Mutations in a minibinder designed against a cupin domain

The target was a cupin domain-containing protein from Burkholderiales, possibly a single domain of it: MKNAMPSIFPLRRKSVALLVYGSVLAATMSIAYSQSSGPTDTKGATNRDMANIKLDEQISDHTGRQLRARQITIQPGGHVAAHSHKDRPTLEYVVEGNVVEIRNGVEVPHSAGEVVTATKDVTHWWENRSDKPVVLMPVDLYKP

The starting binder had 63 residues: MIEELEAELARLREEVIAKYMTDGNFALNPPPDPKKSEEYQEYVRMQERIHRVERELAEARAA

Co-folded model of the target and the binder:
Amino acid sequence: MKNAMPSIFPLRRKSVALLVYGSVLAATMSIAYSQSSGPTDTKGATNRDMANIKLDEQISDHTGRQLRARQITIQPGGHVAAHSHKDRPTLEYVVEGNVVEIRNGVEVPHSAGEVVTATKDVTHWWENRSDKPVVLMPVDLYKP
Amino acid sequence: MIEELEAELARLREEVIAKYMTDGNFALNPPPDPKKSEEYQEYVRMQERIHRVERELAEARAA
């Protein structure tokens, strides 16, 4: 039995290597945006204001900003338009679900319980590729 | 043709993000009265232009 090497083993070793590289290339090409800009519209997502603190009388060194909390709900198959966090630092808590962030052209999966930081160099969007709702709670320094 | 359309699309998307998607996301937070906001109406027109370029690019790639 040790001498009976099935023809599958040699074929599997050669074919697996070729298929693996081929599959990786195809998957990479199919999920990469060559432009990395992303959608400029929102689909199946809503925003609800939760709370804000106007900073005019809270701290002295401000420029009319608010500390703002919102809730964003993204339905299955929905997405949030691409946006920049230049001048709007944000902490985004993933309240519910599994969401994909496309951050500066790179896909990053996130799960409930994670807090995602968005600093001045971040341009990103969110996709709900799951079959359940995603709920995010961003808290930002916002100037209306 | 395709390269030109790709470049135009990238430029339009960068412009929309820079103008309308930094302090507020018009696609998620429209102004209270969108019909009376010239800035929001310009955003809508840029979106229409982006969608047109997207359709042209898809057609060119399918040819």

The site consisted mostly of target loops, including Ser37 to Thr42 and Ala81 to Arg88, together with strand residues such as Asn47, Ile72 and Tyr142. The binder met it with two helices and their connecting loop. All structures and binding outcomes described here were computed predictions, not measurements. Each mutant was made from, and compared with, the parent, meaning the best binder up to that point.

(1) The mutation p.Asp23Asn changed a loop aspartate that only grazed target Arg88 and Tyr142. Predicted affinity increased, and the mutant became the parent. Asn23 hydrogen-bonded to the backbone of target Lys143, probably because an amide offers a donor that a carboxylate lacks. Binder Ala27 also gained a backbone hydrogen bond to target Thr42, while binder Tyr43 lost its bond to target Thr40.

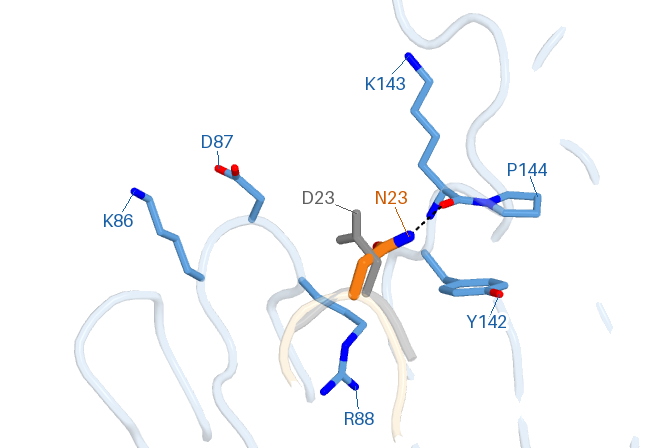
The p.Asp23Asn site, with the old side chain gray, the new one orange, and target residues, including Arg88, Tyr142 and Lys143, blue. Dashes in these pictures mark polar contacts in a single prediction; the description keeps to bonds found in a majority of the models.

(2) In p.Asn23Thr, threonine replaced the asparagine bonded to target Lys143. The mutant ranked lower. Thr23 merely brushed target Arg88 and Tyr142, suggesting that its short, branched side chain could not bring a donor to the same spot.

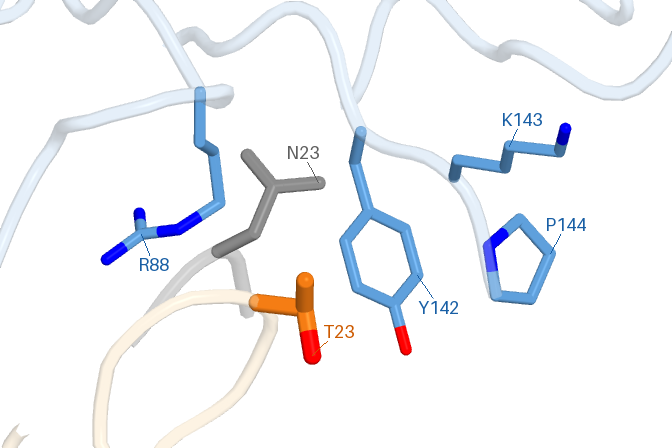
The p.Asn23Thr site with target Arg88, Tyr142 and Lys143.

(3) The pair p.Glu14Ser/p.Ile17Gly altered the first helix, where Glu14 had no stable target contact and Ile17 rested against target Ala82. The predicted loss was large. No reliable binding arrangement emerged, so new contacts could not be assigned. Glycine may have removed packing surface and destabilized the helix, but neither mutation was tested alone.

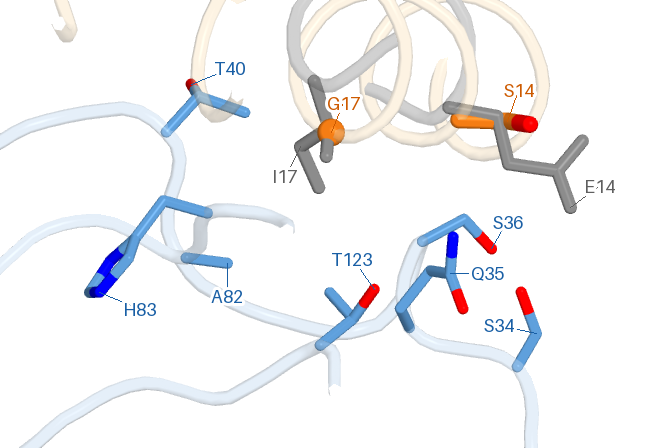
The p.Glu14Ser/p.Ile17Gly mutant laid onto the parent's pose, near target Thr40, Ala82 and His83.

(4) The mutation p.Met21His replaced a loop methionine that lay against target His83 and shared a backbone hydrogen bond with target Ser84. The modelled interface improved, and histidine was carried forward. His21 kept both contacts, touched target Thr40 and hydrogen-bonded to the backbone of target Ala82. Its compact, polar ring apparently combined packing with a bond that methionine could not provide. Binder Arg13 also gained a bond to the backbone of target Gly38.

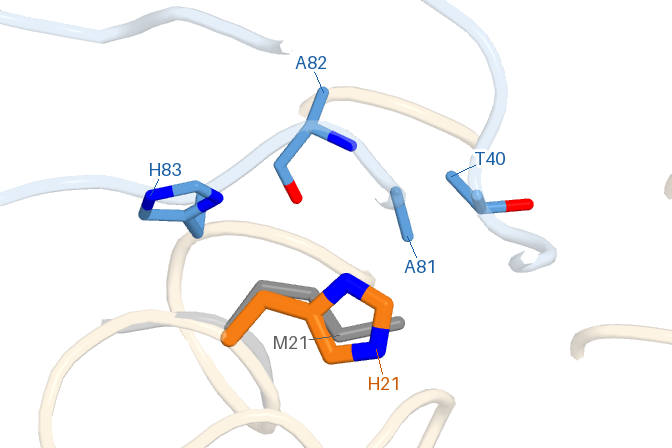
The p.Met21His site with target Thr40, Ala82 and His83.

(5) With p.Ile17Tyr, an aromatic ring replaced a side chain nestled among target Ala82, His83, Ser84 and Thr123. The calculation strongly disfavored it. Tyr17 reached target Ser36 and bonded to the backbone of target Gly38, but binder Arg13 lost its hold on that glycine, and binder Thr22 left target Lys86. The larger ring may have made its contacts at its neighbors' expense.

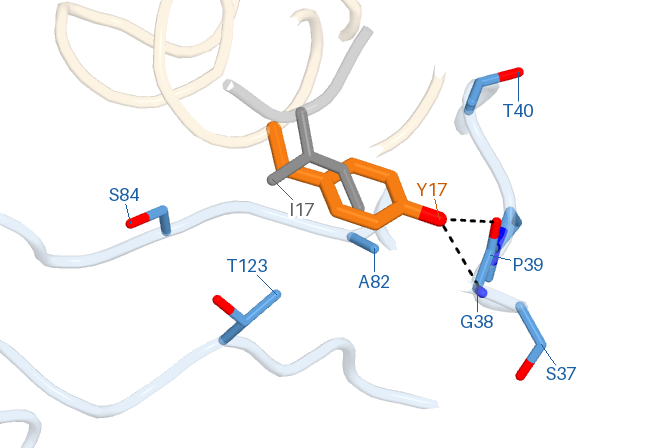
The p.Ile17Tyr site with target Gly38, Ala82 and Thr123.

(6) The mutant p.His21Met/p.Asn23Glu exchanged the side chains bonded to the target backbone at Ala82 and Lys143, respectively. Predicted affinity decreased sharply. Both bonds disappeared, as did that between binder Ala27 and target Thr42. Methionine had already ranked below histidine, so the reversion probably contributed, while the share due to Glu23 remained unknown.

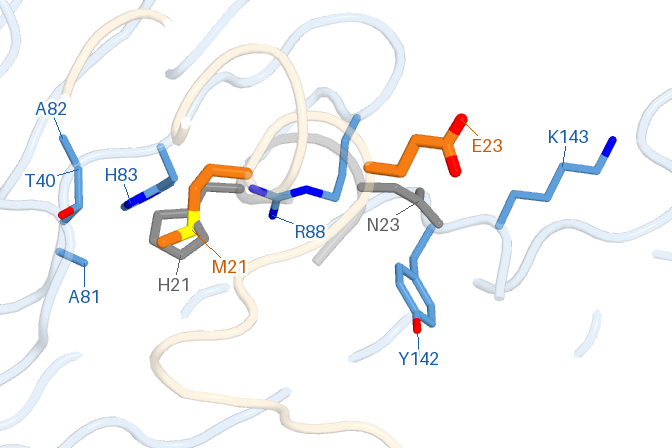
The p.His21Met/p.Asn23Glu sites with target Ala82, His83, Tyr142 and Lys143.

(7) In p.His21Tyr, a longer aromatic side chain replaced the histidine that touched target Thr40 and His83 and bonded to target Ala82. This mutant ranked far lower. Tyr21 bonded to the backbone of target Thr40 instead, and binder Thr22 and Ala27 lost their backbone bonds to target Arg88 and Thr42. Accommodating tyrosine seemed to disturb the rest of the loop.

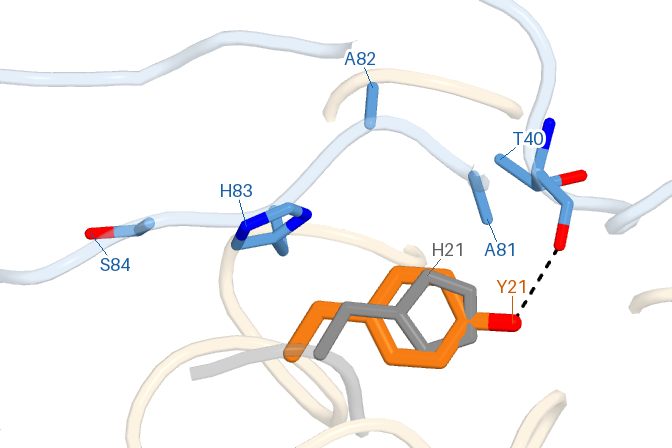
The p.His21Tyr site with target Thr40, Ala81 and His83.

(8) The pair p.Asn29Ala/p.Val44Lys changed a loop asparagine hydrogen-bonded to target Asn47 and a second-helix valine with no lasting target contact. A predicted gain made this the new parent. Ala29 scarcely reached target Asn47, Lys44 found no steady partner, and binder Arg13 lost its bond to target Gly38. The contacts did not explain the gain, and neither mutation could be credited separately.

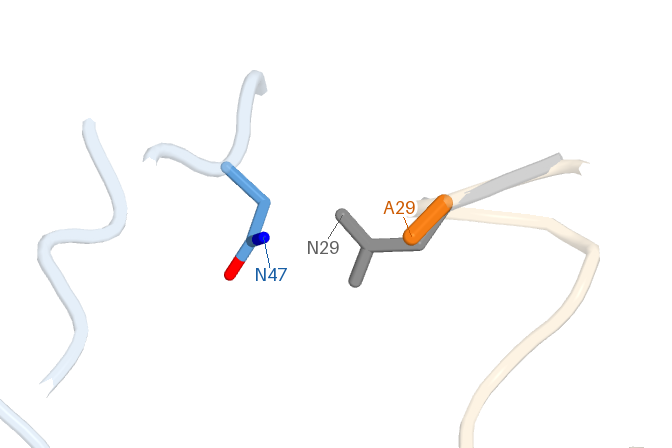
The p.Asn29Ala site beside target Asn47, with the old binder laid onto the new pose.

(9) The mutant p.Ala7Leu/p.Arg13Asn altered the first helix, where Ala7 had no regular target partner and Arg13 leaned on target Thr40. It was heavily disfavored by the calculation and could not be placed on the target with confidence. Losing arginine's reach was a plausible cause, although an effect of Leu7 could not be excluded.

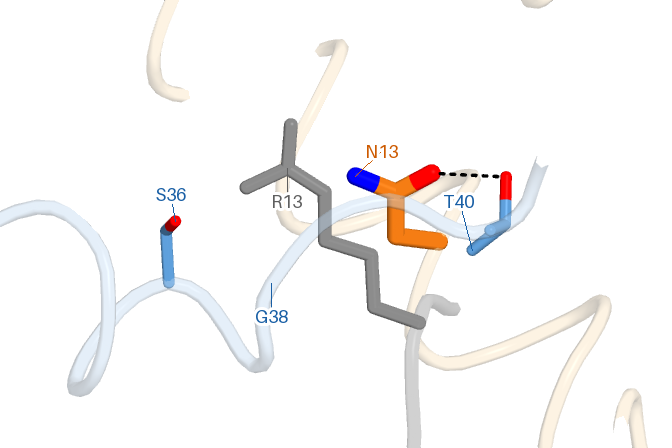
The p.Arg13Asn site with target Ser36, Gly38 and Thr40.

(10) The mutation p.Glu39Arg reversed the charge of a second-helix residue lacking persistent target contact. The modelled interface deteriorated. Arg39 likewise had no steady partner, yet the binder shifted, gaining hydrogen bonds to target Gly38, Asn47 and Arg68 while losing packing at target Ser37, Ser84 and Lys86. No direct contact accounted for the shift.

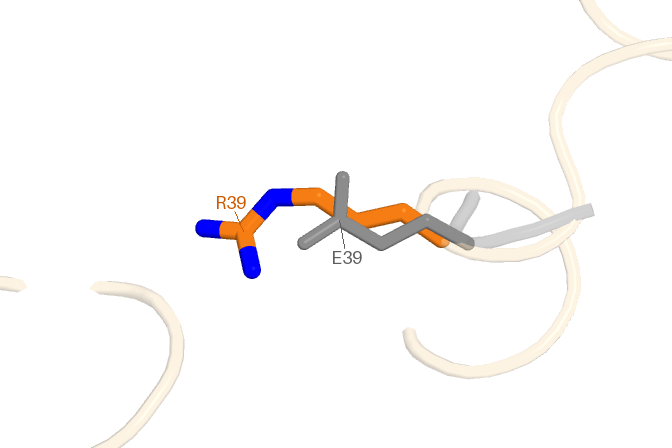
The p.Glu39Arg site, with the old binder laid onto the new pose and no target residue close enough to draw.

(11) In p.Asn23Met, a flexible, nonpolar side chain replaced the amide that lay against target Tyr142 and bonded to target Lys143. A large predicted loss followed. Met23 only skimmed those residues and target Arg88, consistent with a need for a side-chain hydrogen bond here.

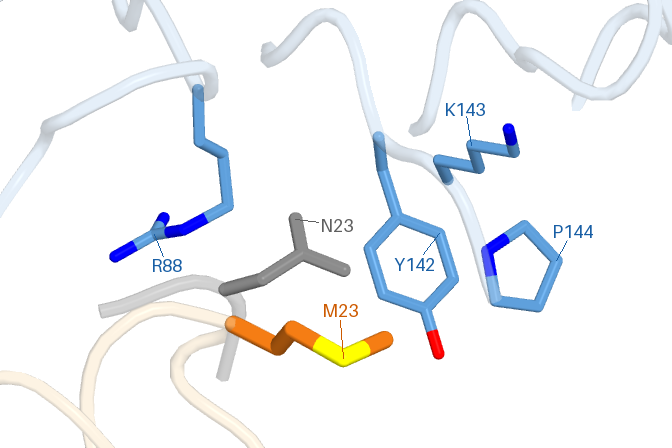
The p.Asn23Met site near target Arg88, Tyr142 and Lys143, with the old binder laid onto the new pose.

(12) The mutation p.Gln47Asn shortened a second-helix residue that packed against target Thr40 and hydrogen-bonded to both its side chain and its backbone. Predicted affinity decreased. Binder Asn47 retained the packing and the side-chain bond but, being one methylene shorter, apparently could not reach the backbone as well.

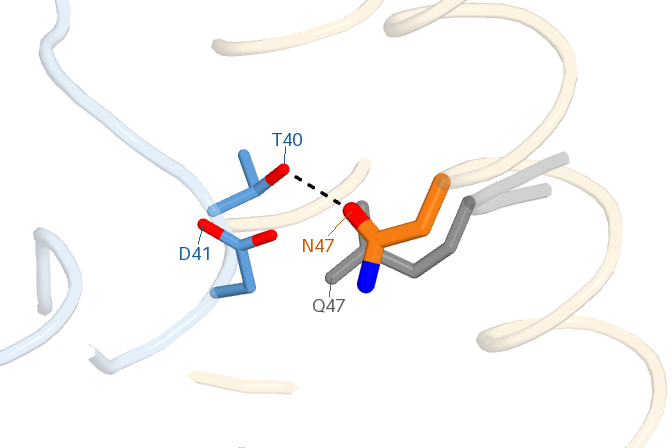
The p.Gln47Asn site with target Thr40 and Asp41.

(13) The pair p.Glu4Tyr/p.Asn23Asp changed a first-helix glutamate without stable target contact and the asparagine engaging target Tyr142 and Lys143. The mutant ranked below the parent. Tyr4 stayed unengaged and Asp23 lacked the backbone bond, although binder Gln47 and His51 gained bonds to target Asp41. Given the first mutant's result, the return to aspartate was the likelier cause.

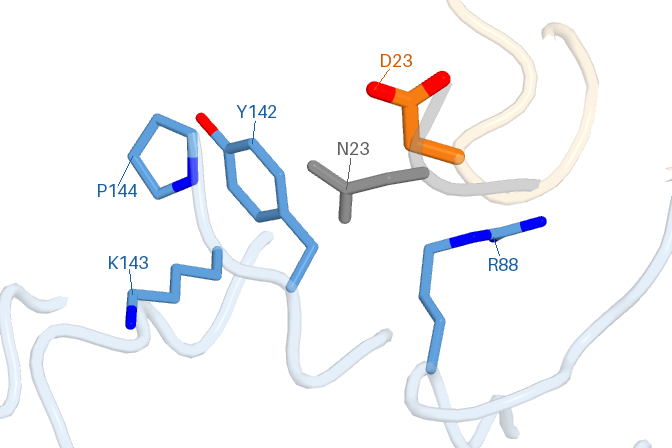
The p.Asn23Asp site with target Arg88, Tyr142 and Lys143.

(14) In p.Ala10Val/p.Gln47Glu, a first-helix alanine with no steady target partner changed along with the glutamine holding target Thr40. The calculation disfavored the pair. Val10 grazed target Ser36 and Ser37, while Glu47 kept the bond to the threonine's side chain but not to its backbone. Loss of the amide donor was a reasonable explanation, though it was not isolated.

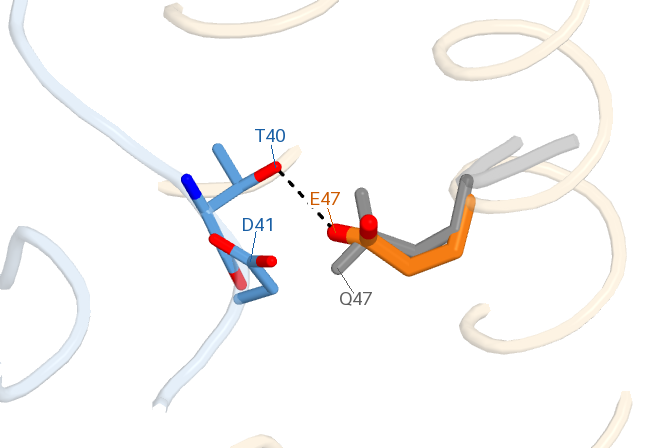
The p.Gln47Glu site with target Thr40 and Asp41.

(15) The mutant p.Gly24Asp/p.Ile50Thr replaced a loop glycine in faint contact with target Arg88 and a second-helix isoleucine resting on target Thr40. It ranked higher and became the parent. Asp24 packed against target Tyr142 and hydrogen-bonded to it, whereas Thr50 hardly touched target Thr40. Pairing a carboxylate with the tyrosine hydroxyl may have outweighed the lost packing, but the mutations were only tested together.

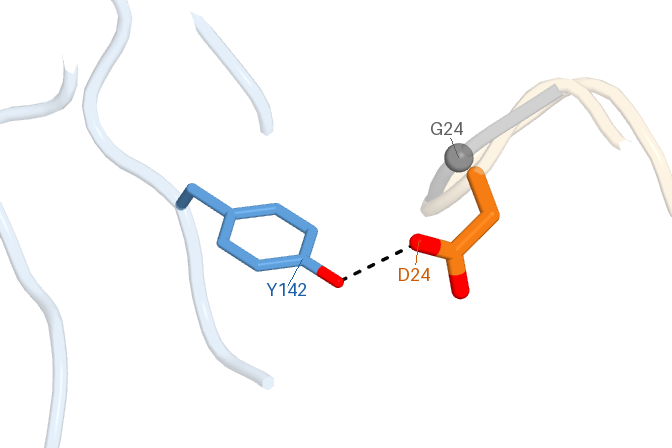
The p.Gly24Asp site with target Tyr142.

(16) The mutation p.Asn25Ser shortened a loop residue hydrogen-bonded to the backbone of target Ala81. The modelled interface deteriorated markedly. Ser25 made no lasting target contact, binder Ala27 lost packing on target Asp41, and binder Leu28 left target Ala45 and Thr46. A new salt bridge between binder Asp24 and target Arg70 did not compensate, suggesting that Asn25 had helped seat the loop.

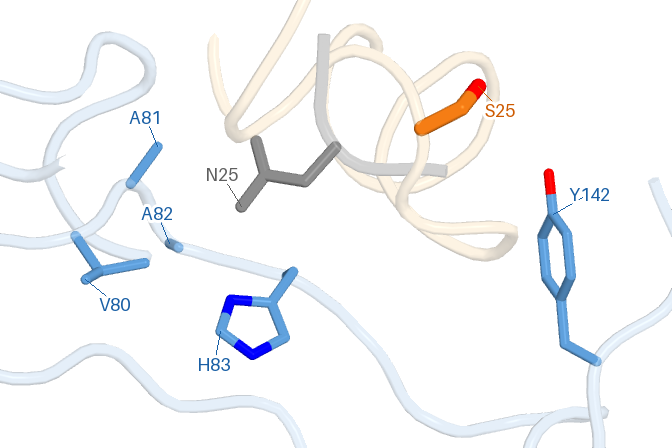
The p.Asn25Ser site with target Val80, Ala81 and Tyr142.

(17) With p.Asn23Phe, a phenyl ring replaced the amide that met target Tyr142 and the backbone of target Lys143. Predicted affinity fell steeply, and the parent was retained. Phe23 lay against target Asp87 instead, presumably because a bulky side chain without a donor could not fill asparagine's role.

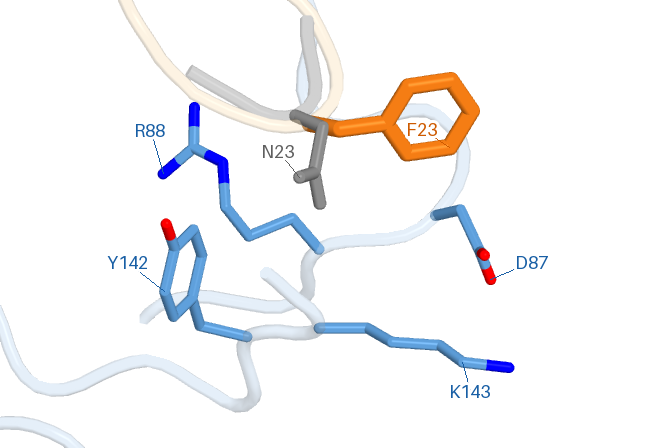
The p.Asn23Phe site with target Asp87, Tyr142 and Lys143.

The best design was mutant 15, which ranked far above the start and carried p.Met21His/p.Asp23Asn/p.Gly24Asp/p.Asn29Ala/p.Val44Lys/p.Ile50Thr. Its interface was predicted with confidence, and its sequence was: MIEELEAELARLREEVIAKYHTNDNFALAPPPDPKKSEEYQEYKRMQERTHRVERELAEARAA

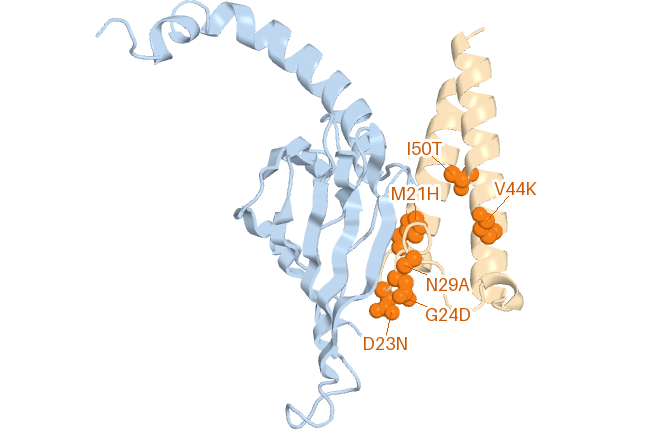
The whole final complex, with the target pale blue, the binder pale orange, and side chains differing from the start as orange spheres.

Against this target, the predictions favored a binder loop whose polar side chains were sized to reach the target's backbone: His21 to target Ala82, Asn23 to target Lys143 and Asn25 to target Ala81. The loop's own backbone added bonds to target Thr42, Ser84 and Arg88, and binder Leu28 supplied nonpolar packing. Binder Asp24, favored together with Thr50, engaged target Tyr142. On the binder's helices, the favored arrangement had a medium-sized aliphatic residue, Ile17, against target Ala82, His83 and Thr123, with Arg13, Val16 and the long amide of Gln47 gathered around target Thr40.

The calculations argued against tyrosine at binder positions 17 and 21, shorter side chains at 25 and 47, charge reversal at 39, and every alternative to asparagine tried at 23. Paired mutations that shortened binder Arg13 or Ile17 also fared poorly. New contacts generally brought no predicted gain when the loop's established interactions were lost along the way.